# Fitting a minibinder to a strand edge on a sialidase domain-containing protein

An exposed β-strand edge poses a chemical problem: its backbone groups already hydrogen-bond with water, so a binder must replace those bonds while also suiting the greasy and charged side chains nearby. Here that edge belongs to a sialidase domain-containing protein from Pseudomonadota, and the binder has 68 residues.

Target sequence: MPSVRQDGLEIVFSSNRAGNSPFDQDIYVSTRSSTSAPWSTPQRIDNPSINTPGSETRASLSGDGKRLYFGRKLTPEDPGDVFVSLRTGK

Starting binder: QWDDDSTLLIRLTPIEVDGEPRIRVEQGGRTRIISYPDARRLLDFDDDDDADQAAFTAFAEAAWRALQ

Structure prediction before any mutation:
């Protein structure tokens, strides 16, 4: 399920669109310049602490956009771990 | 943005200590073991913010699945 920053200008979501496997998800981000502008082409987050060979699931963005919450599973049966990534910018 | 040099990663691992569920919080080589309510406070979840409630739900769901 996609997650949107409170100002409506950044959205994150988990997706297997890279195409390697149906269970292998990565986190994608898209932005827009205003709530009436179209979303940018989603980009896989280029950060190896966030997107790894494991499956990054259930991406959620805090209302202020400073925290990204997600799970990570190594296999579909893996209970997984939970991660929070903190950023200092907008 | 979410670039590696602009982000700090915190790992939250569900564990058991003396039969009680706890969260191992790992950040920058430091480790704390805290309760689930304490984890929520440490990460500054806001109960009145819908986005923070959704994020906490995703966190709680992942932690619950890890305990199965």
């Amino acid at each position: 399920m996609p997650s949107v920053r409170q100002d409506g200008l950044e959205i994150v979501f988990s997706s297997n669109r890279a195409g390697n496997s149906p269970f292998d998800q990565d986190i994608y981000v898209s932005t827009r310049s205003s709530t009436s502008a179209p979303w940018s082409t989603p980009q896989r987050i280029d950060n190896p602490s966030i997107n790894t060979p494991g499956s990054e699931t259930r991406a959620s963005l805090s209302g202020d956009g400073k925290r990204l919450y997600f799970g990570r599973k190594l296999t579909p049966e893996d209970p997984g771990d939970v991660f929070v990534s903190l950023r200092t910018g907008k | 943005q979410w670039d590696d040099d602009s982000t700090l990663l915190i790992r939250l691992t569900p564990i058991e200590v003396d039969g009680e569920p706890r969260i191992r919080v790992e950040q920058g080589g430091r480790t704390r073991i805290i309760s689930y309510p304490d984890a929520r406070r440490l990460l500054d979840f806001d109960d009145d913010d819908d986005a923070d409630q959704a994020a906490f739900t995703a966190f709680a769901e992942a932690a619950w699945r890890a305990l199965q």

All structures and outcomes here come from a prediction model, not from measurement, and real binding may differ. Each variant is built on and compared with the incumbent, the best design so far. Residues are the binder's unless marked as the target's.

## L8R

Is L8R predicted to improve on the starting design's binding or to fall behind it?

Neither; it performs on par and is set aside. In the first strand, L8 pairs its backbone with target L86 and leans against that residue. R8 does both with target V84 instead, in a different binding arrangement. Backbone pairing needs no particular side chain, which may explain the tolerance.

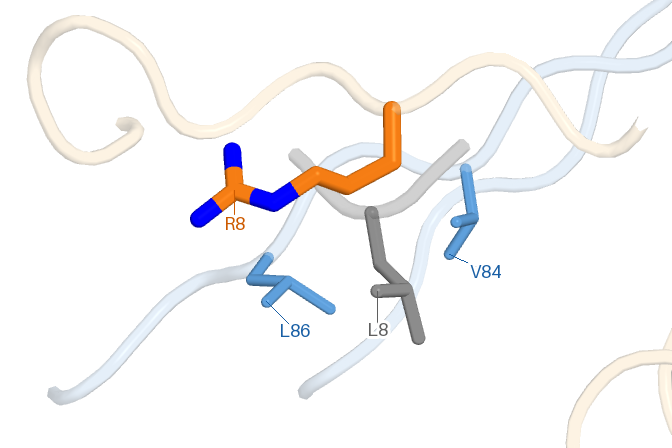
L8R near target V84 and L86, with the old binder overlaid on the new pose, the old side chain gray, the new one orange and target residues blue. Each close-up shows one of several predicted models, with close polar atoms joined by dashes; only those that persist from model to model count as bonds in the text.

## A51E/A55E

Does A51E/A55E raise, lower or preserve predicted binding?

It preserves it, and the incumbent stays. In the second helix, A51 grazes target L61 and G63, while A55 rests on target Y69. Neither glutamate keeps a stable contact, suggesting that those small alanine contacts contribute little.

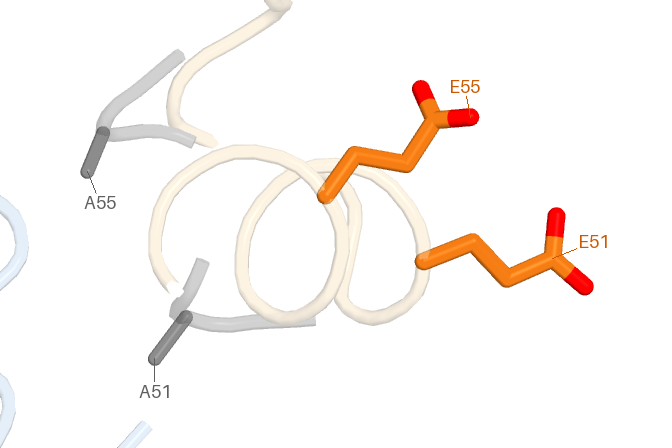
A51E and A55E with the old binder overlaid, and no target residue near enough to draw.

## R11H/A54T

How would you describe the expected impact of R11H/A54T on binding?

Negligible, most likely, so it is not kept. H11 replaces the strand's salt bridge to target D81 with a hydrogen bond and still lies against target F83. T54 newly brushes target M1. The binder moves, trading the salt bridge between D52 and target R67 for one between D47 and target R58, which may even things out.

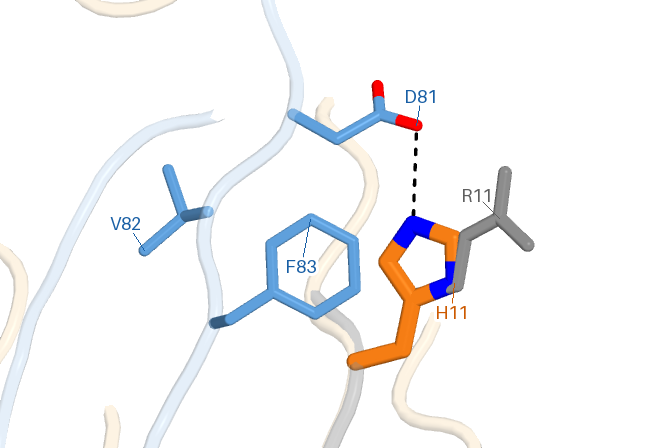
R11H beside target D81, V82 and F83.

## D4E/E16V/F45V/E61R

Is D4E/E16V/F45V/E61R a predicted improvement or a regression?

Neither, and the incumbent stands. E4 meets target P48 just as D4 does, and positions 16 and 61 stay out of the interface. Loop residue F45 sits against target Y69, whereas the smaller valine only skims target R67 and Y69.

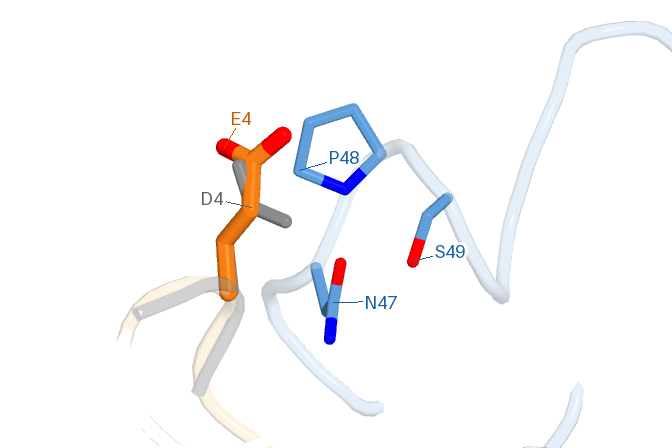
D4E beside target N47, P48 and S49.

## F45W/A66Y

Is F45W/A66Y expected to raise, lower or preserve binding?

It preserves it and is left behind. The larger ring at 45 leaves target Y69 for target R58 as the binder repositions, and position 66 remains unengaged. D47 gains a salt bridge to target R58 while D52 loses its own to target R67, apparently an even exchange.

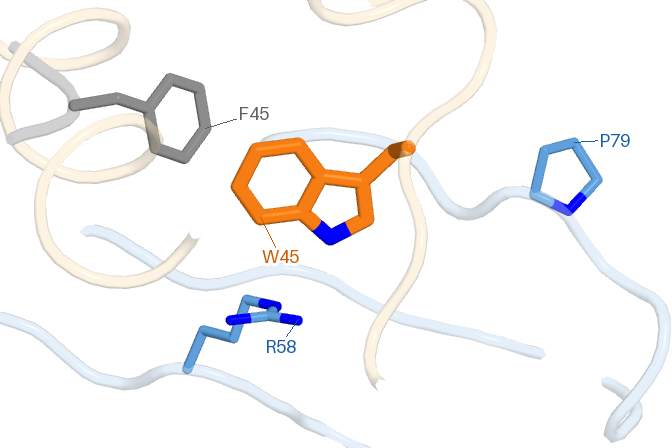
F45W near target R58 and P79, with the old binder overlaid.

## D3S/L8W/L43W

What impact is D3S/L8W/L43W predicted to have?

Probably a negligible one; the incumbent remains. S3, like D3, only brushes target N47. W8 still touches target L86 but no longer pairs with its backbone, and W43 swaps a backbone hydrogen bond to target R67 for contact with target P79. New contacts elsewhere, including a hydrogen bond from Q53 to the target R58 backbone, may offset the losses.

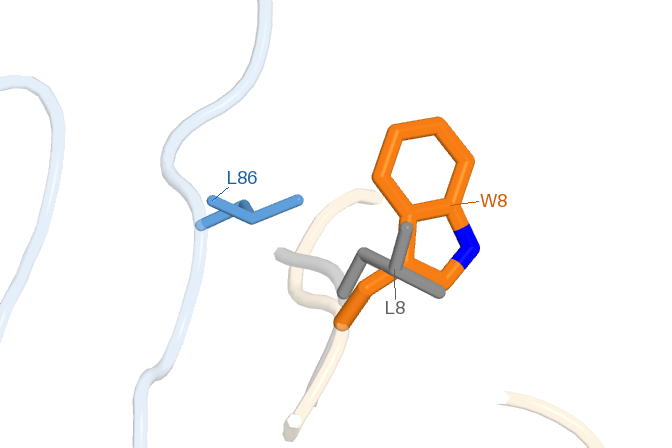
L8W beside target L86.

## D4P/A55Q

In modelled binding, is D4P/A55Q an improvement or a regression?

An improvement, and it becomes the incumbent. Loop position 4 moves from target P48 to target N47, while Q55 gives up alanine's contact with target Y69. The binder resettles, bringing T13 against target D81, L42 against target V82 and Q53 to the target M1 backbone. Proline may help by stiffening the loop, but the two mutations cannot be credited separately.

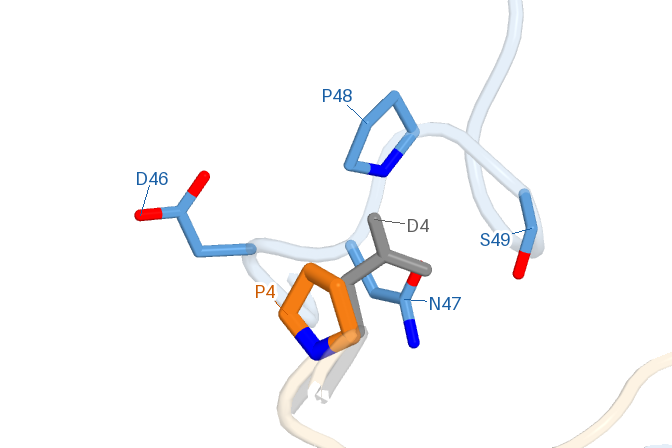
D4P among target D46, N47, P48 and S49.

## Q1T/W2E

Does Q1T/W2E raise, lower or preserve computed binding?

It lowers it and is rejected. Q1 only grazes target R87, but W2 nestles among target I45, I50, L61, R67, L68, S85 and R87 and hydrogen-bonds to target E10. Neither replacement holds a contact, and the strand pairing slips out of register. Tryptophan's loss is the likely cause: glutamate cannot fill that largely greasy pocket and would bring like charge toward target E10.

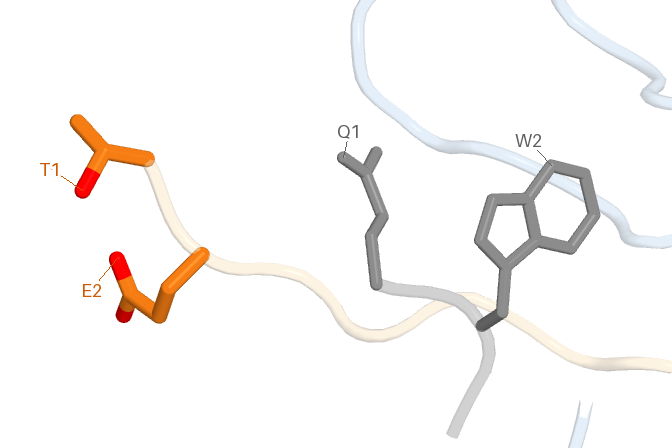
W2E and Q1T with the old binder overlaid, and no target residue near enough to draw.

## G28V/T31N/Q53E

How would you describe the predicted impact of G28V/T31N/Q53E?

Negative, most likely, so the incumbent holds. V28 gains contact with target F83, and position 31 stays clear. Q53 hydrogen-bonds to the backbones of target M1 and A59; E53 loses both, perhaps because a carboxylate cannot donate hydrogen bonds as an amide can. The binder also moves, parting W2 from target E10, so the blame may be shared.

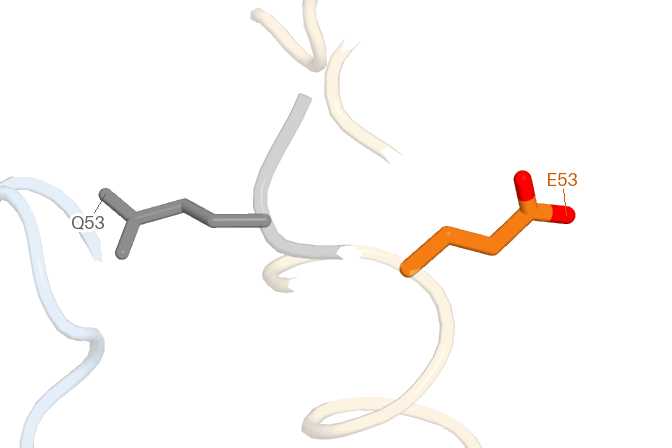
Q53E with the old binder overlaid, and no target residue near enough to draw.

## P4A

Is P4A expected to bind better or worse than the incumbent?

Neither; it is on par, and proline stays. Alanine makes only glancing contact with target N47 and P48, where proline sits firmly against the asparagine. Proline's ring therefore seems dispensable, which weakens the idea that loop stiffening explains the earlier gain.

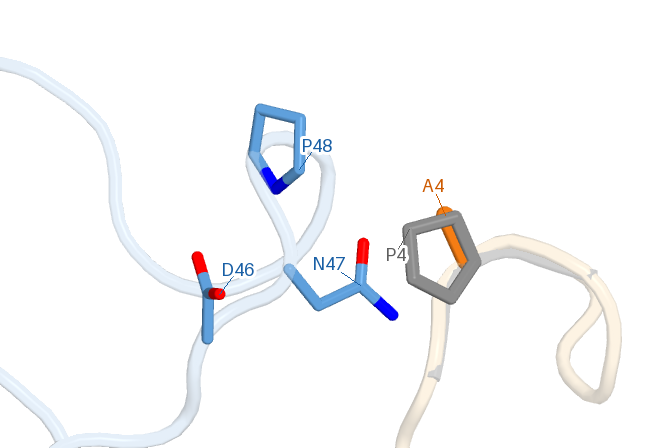
P4A beside target D46, N47 and P48.

## L8M

Does L8M raise, lower or preserve modelled binding?

It preserves it and is not adopted. Methionine keeps the backbone pairing with target L86 but loses leucine's close packing there, while D47 picks up contact with target K73. Again, this side chain appears to matter little.

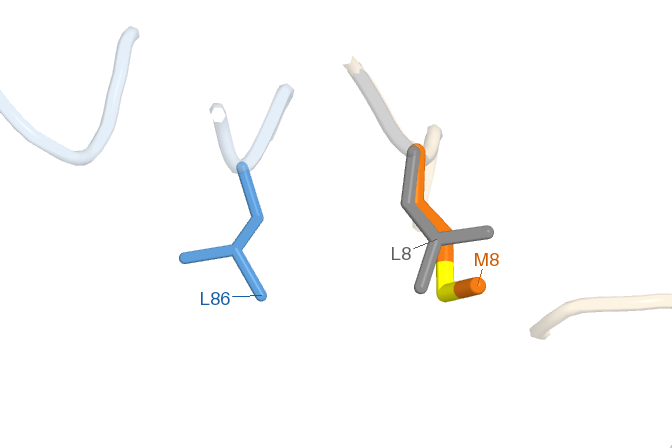
L8M beside target L86.

## F45V

What is the expected impact of F45V on binding?

Most likely positive, making it the new incumbent. F45 bonds to target R58 through its backbone, whereas V45 rests against target R67. As the binder adjusts, L43 gains a backbone hydrogen bond to target R67 and D44 a salt bridge to target K66. The smaller side chain plausibly lets this loop settle there. It brought no net gain earlier among other mutations, so context seems to matter.

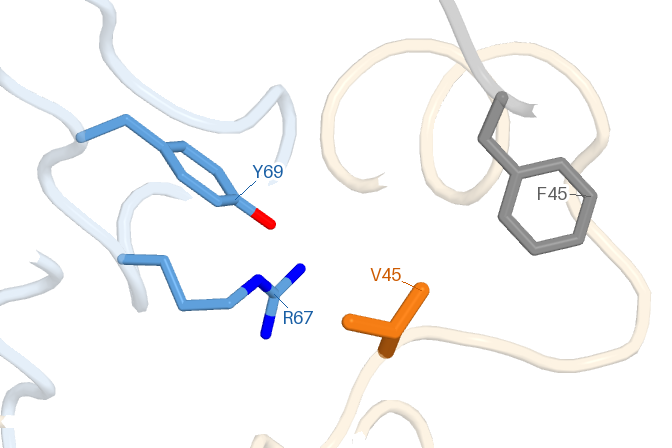
F45V near target R67 and Y69, with the old binder overlaid.

## P4D/F56A

Is P4D/F56A a predicted improvement or a regression?

A large regression, and it is discarded. D4 returns to target P48, and A56 loses the phenylalanine's contact with target Y69. D44 also lets go of target K66 and R67. Since position 4 tolerates other changes, removing the aromatic ring from the second helix is the likelier cause, though it is not tested alone.

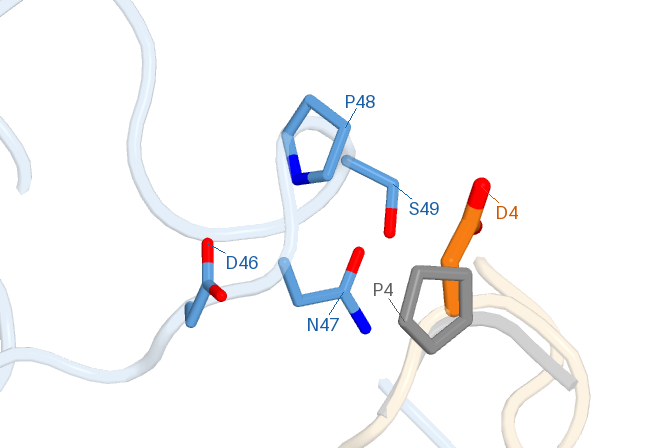
P4D among target D46, N47, P48 and S49.

## L8R/I10V/R11K

Should L8R/I10V/R11K raise, lower or preserve binding, according to the model?

It raises it, and all three mutations carry forward. Position 8 keeps its backbone pairing with target L86, and its packing moves there from target T88. V10 still pairs with target V84, and K11 retains arginine's salt bridge to target D81 and contact with target F83. Such similar contacts do not explain the gain.

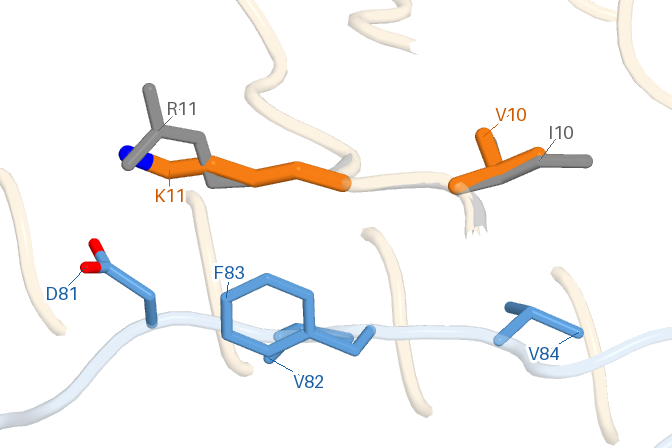
R11K and I10V along target D81, V82, F83 and V84.

## S6G/L9N/L43A

How would you describe the modelled impact of S6G/L9N/L43A?

Strongly negative, most likely; it is dropped. G6 loses the backbone pairing with target T88, and A43 the backbone bond to target R67. L9 covers target S49, F70, F83 and S85, but N9 keeps only the last, adding a hydrogen bond. That is probably poor compensation for uncovering two aromatic rings, although all three mutations may contribute as the binder moves.

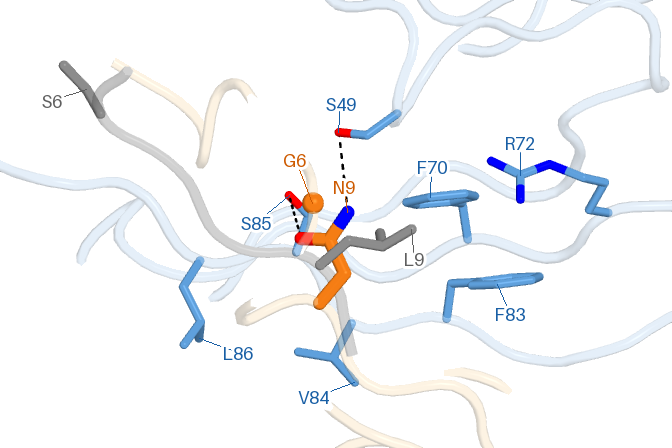
L9N and S6G near target S49, F70, F83 and S85.

## V45F/Q55A

For predicted binding, is V45F/Q55A a step forward or back?

A long step back, so the incumbent stays. F45 leaves target R67 and only skims target Y69. By now Q55 hydrogen-bonds to target S60 and the target L61 backbone; alanine can do neither, keeping only contact with target Y69. D44's salt bridge and F56's aromatic contact also disappear. Both reversions plausibly hurt.

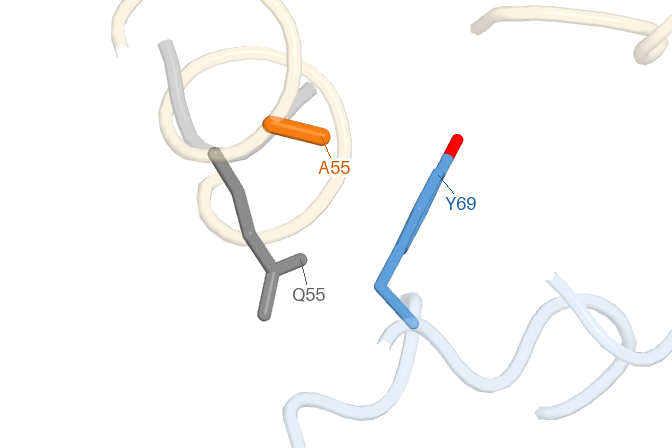
Q55A beside target Y69, with the old binder overlaid.

## Q1G/D47P/F59Y/A62M

Does Q1G/D47P/F59Y/A62M raise, lower or preserve expected binding?

It raises it, and this variant takes over. Y59 keeps phenylalanine's contacts with target S60, Y69, F70 and V82 and adds a hydrogen bond to the target R58 backbone, as its hydroxyl allows. M62 lies against that arginine, which alanine hardly reaches. G1 stays marginal and P47 unengaged, so the helix mutations are the likelier contributors, though neither is isolated.

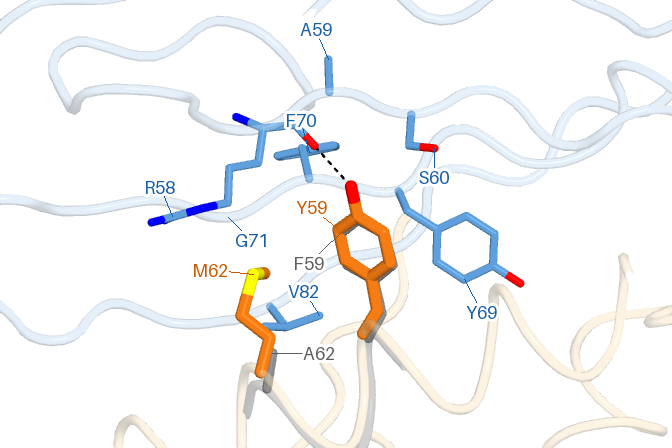
F59Y and A62M near target R58, S60, Y69, F70 and V82.

## L9S/L43G/D44L/Y59R

What impact on binding is predicted for L9S/L43G/D44L/Y59R?

Most likely a severely negative one, and it is rejected. S9 hydrogen-bonds to target S49 and S85 but abandons target F70 and F83. G43 keeps its backbone bond, while L44 forfeits the salt bridge to target K66. R59 bonds to target S60 but loses tyrosine's broad packing. The binder moves, and new polar bonds apparently cannot replace the lost nonpolar cover and charge pairing.

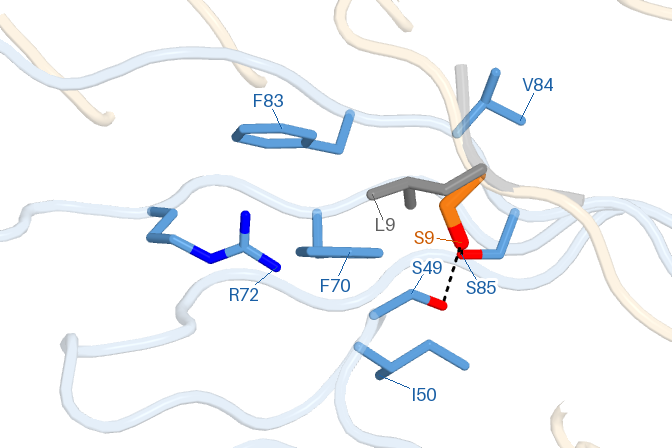
L9S near target S49, F70, F83 and S85.

## L42W

Is L42W a modelled improvement or a regression?

Neither, and leucine stays. At this first-helix position, leucine only brushes target L86 and tryptophan finds no lasting partner, so the extra bulk seems unused. G1 gains a backbone pairing with target K90, without evident benefit.

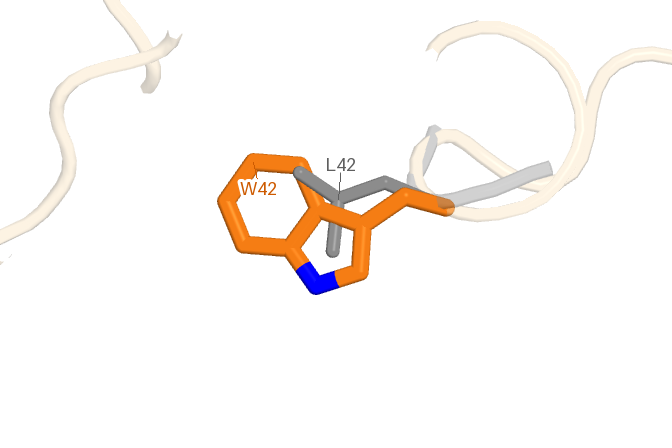
L42W, with no target residue near enough to draw.

## What this target wants from a binder

The best design is the Q1G/D47P/F59Y/A62M variant, which also inherits D4P/A55Q, F45V and L8R/I10V/R11K. It is predicted to bind far better than the start, with a confidently modelled interface.

Final binder: GWDPDSTRLVKLTPIEVDGEPRIRVEQGGRTRIISYPDARRLLDVDPDDDADQAQFTAYAEMAWRALQ

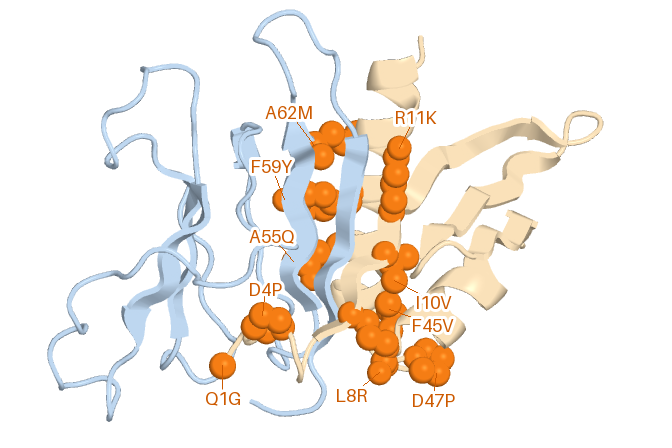
The final complex, with the target pale blue, the binder pale orange and side chains that differ from the start as orange spheres.

The predictions favor backbone pairing from binder positions 6, 8, 10 and 12 to target T88, L86, V84 and V82. They favor tryptophan at 2 for the pocket by target E10, leucine at 9 over target F70 and F83, and lysine or another hydrogen-bond donor at 11 facing target D81. Positions 4 and 8 accept varied side chains.

Beyond the strand, they favor aspartate at 44 for target K66 and a compact valine at 45 against target R67. On the second helix, they favor glutamine at 55 near target S60, aromatic rings at 56 and 59 around target Y69, and methionine at 62 along target R58.

The predictions discourage an acid at 2, small polar residues at 9 and removal of the rings at 56 or 59, although each of those lessons comes from a variant with several mutations.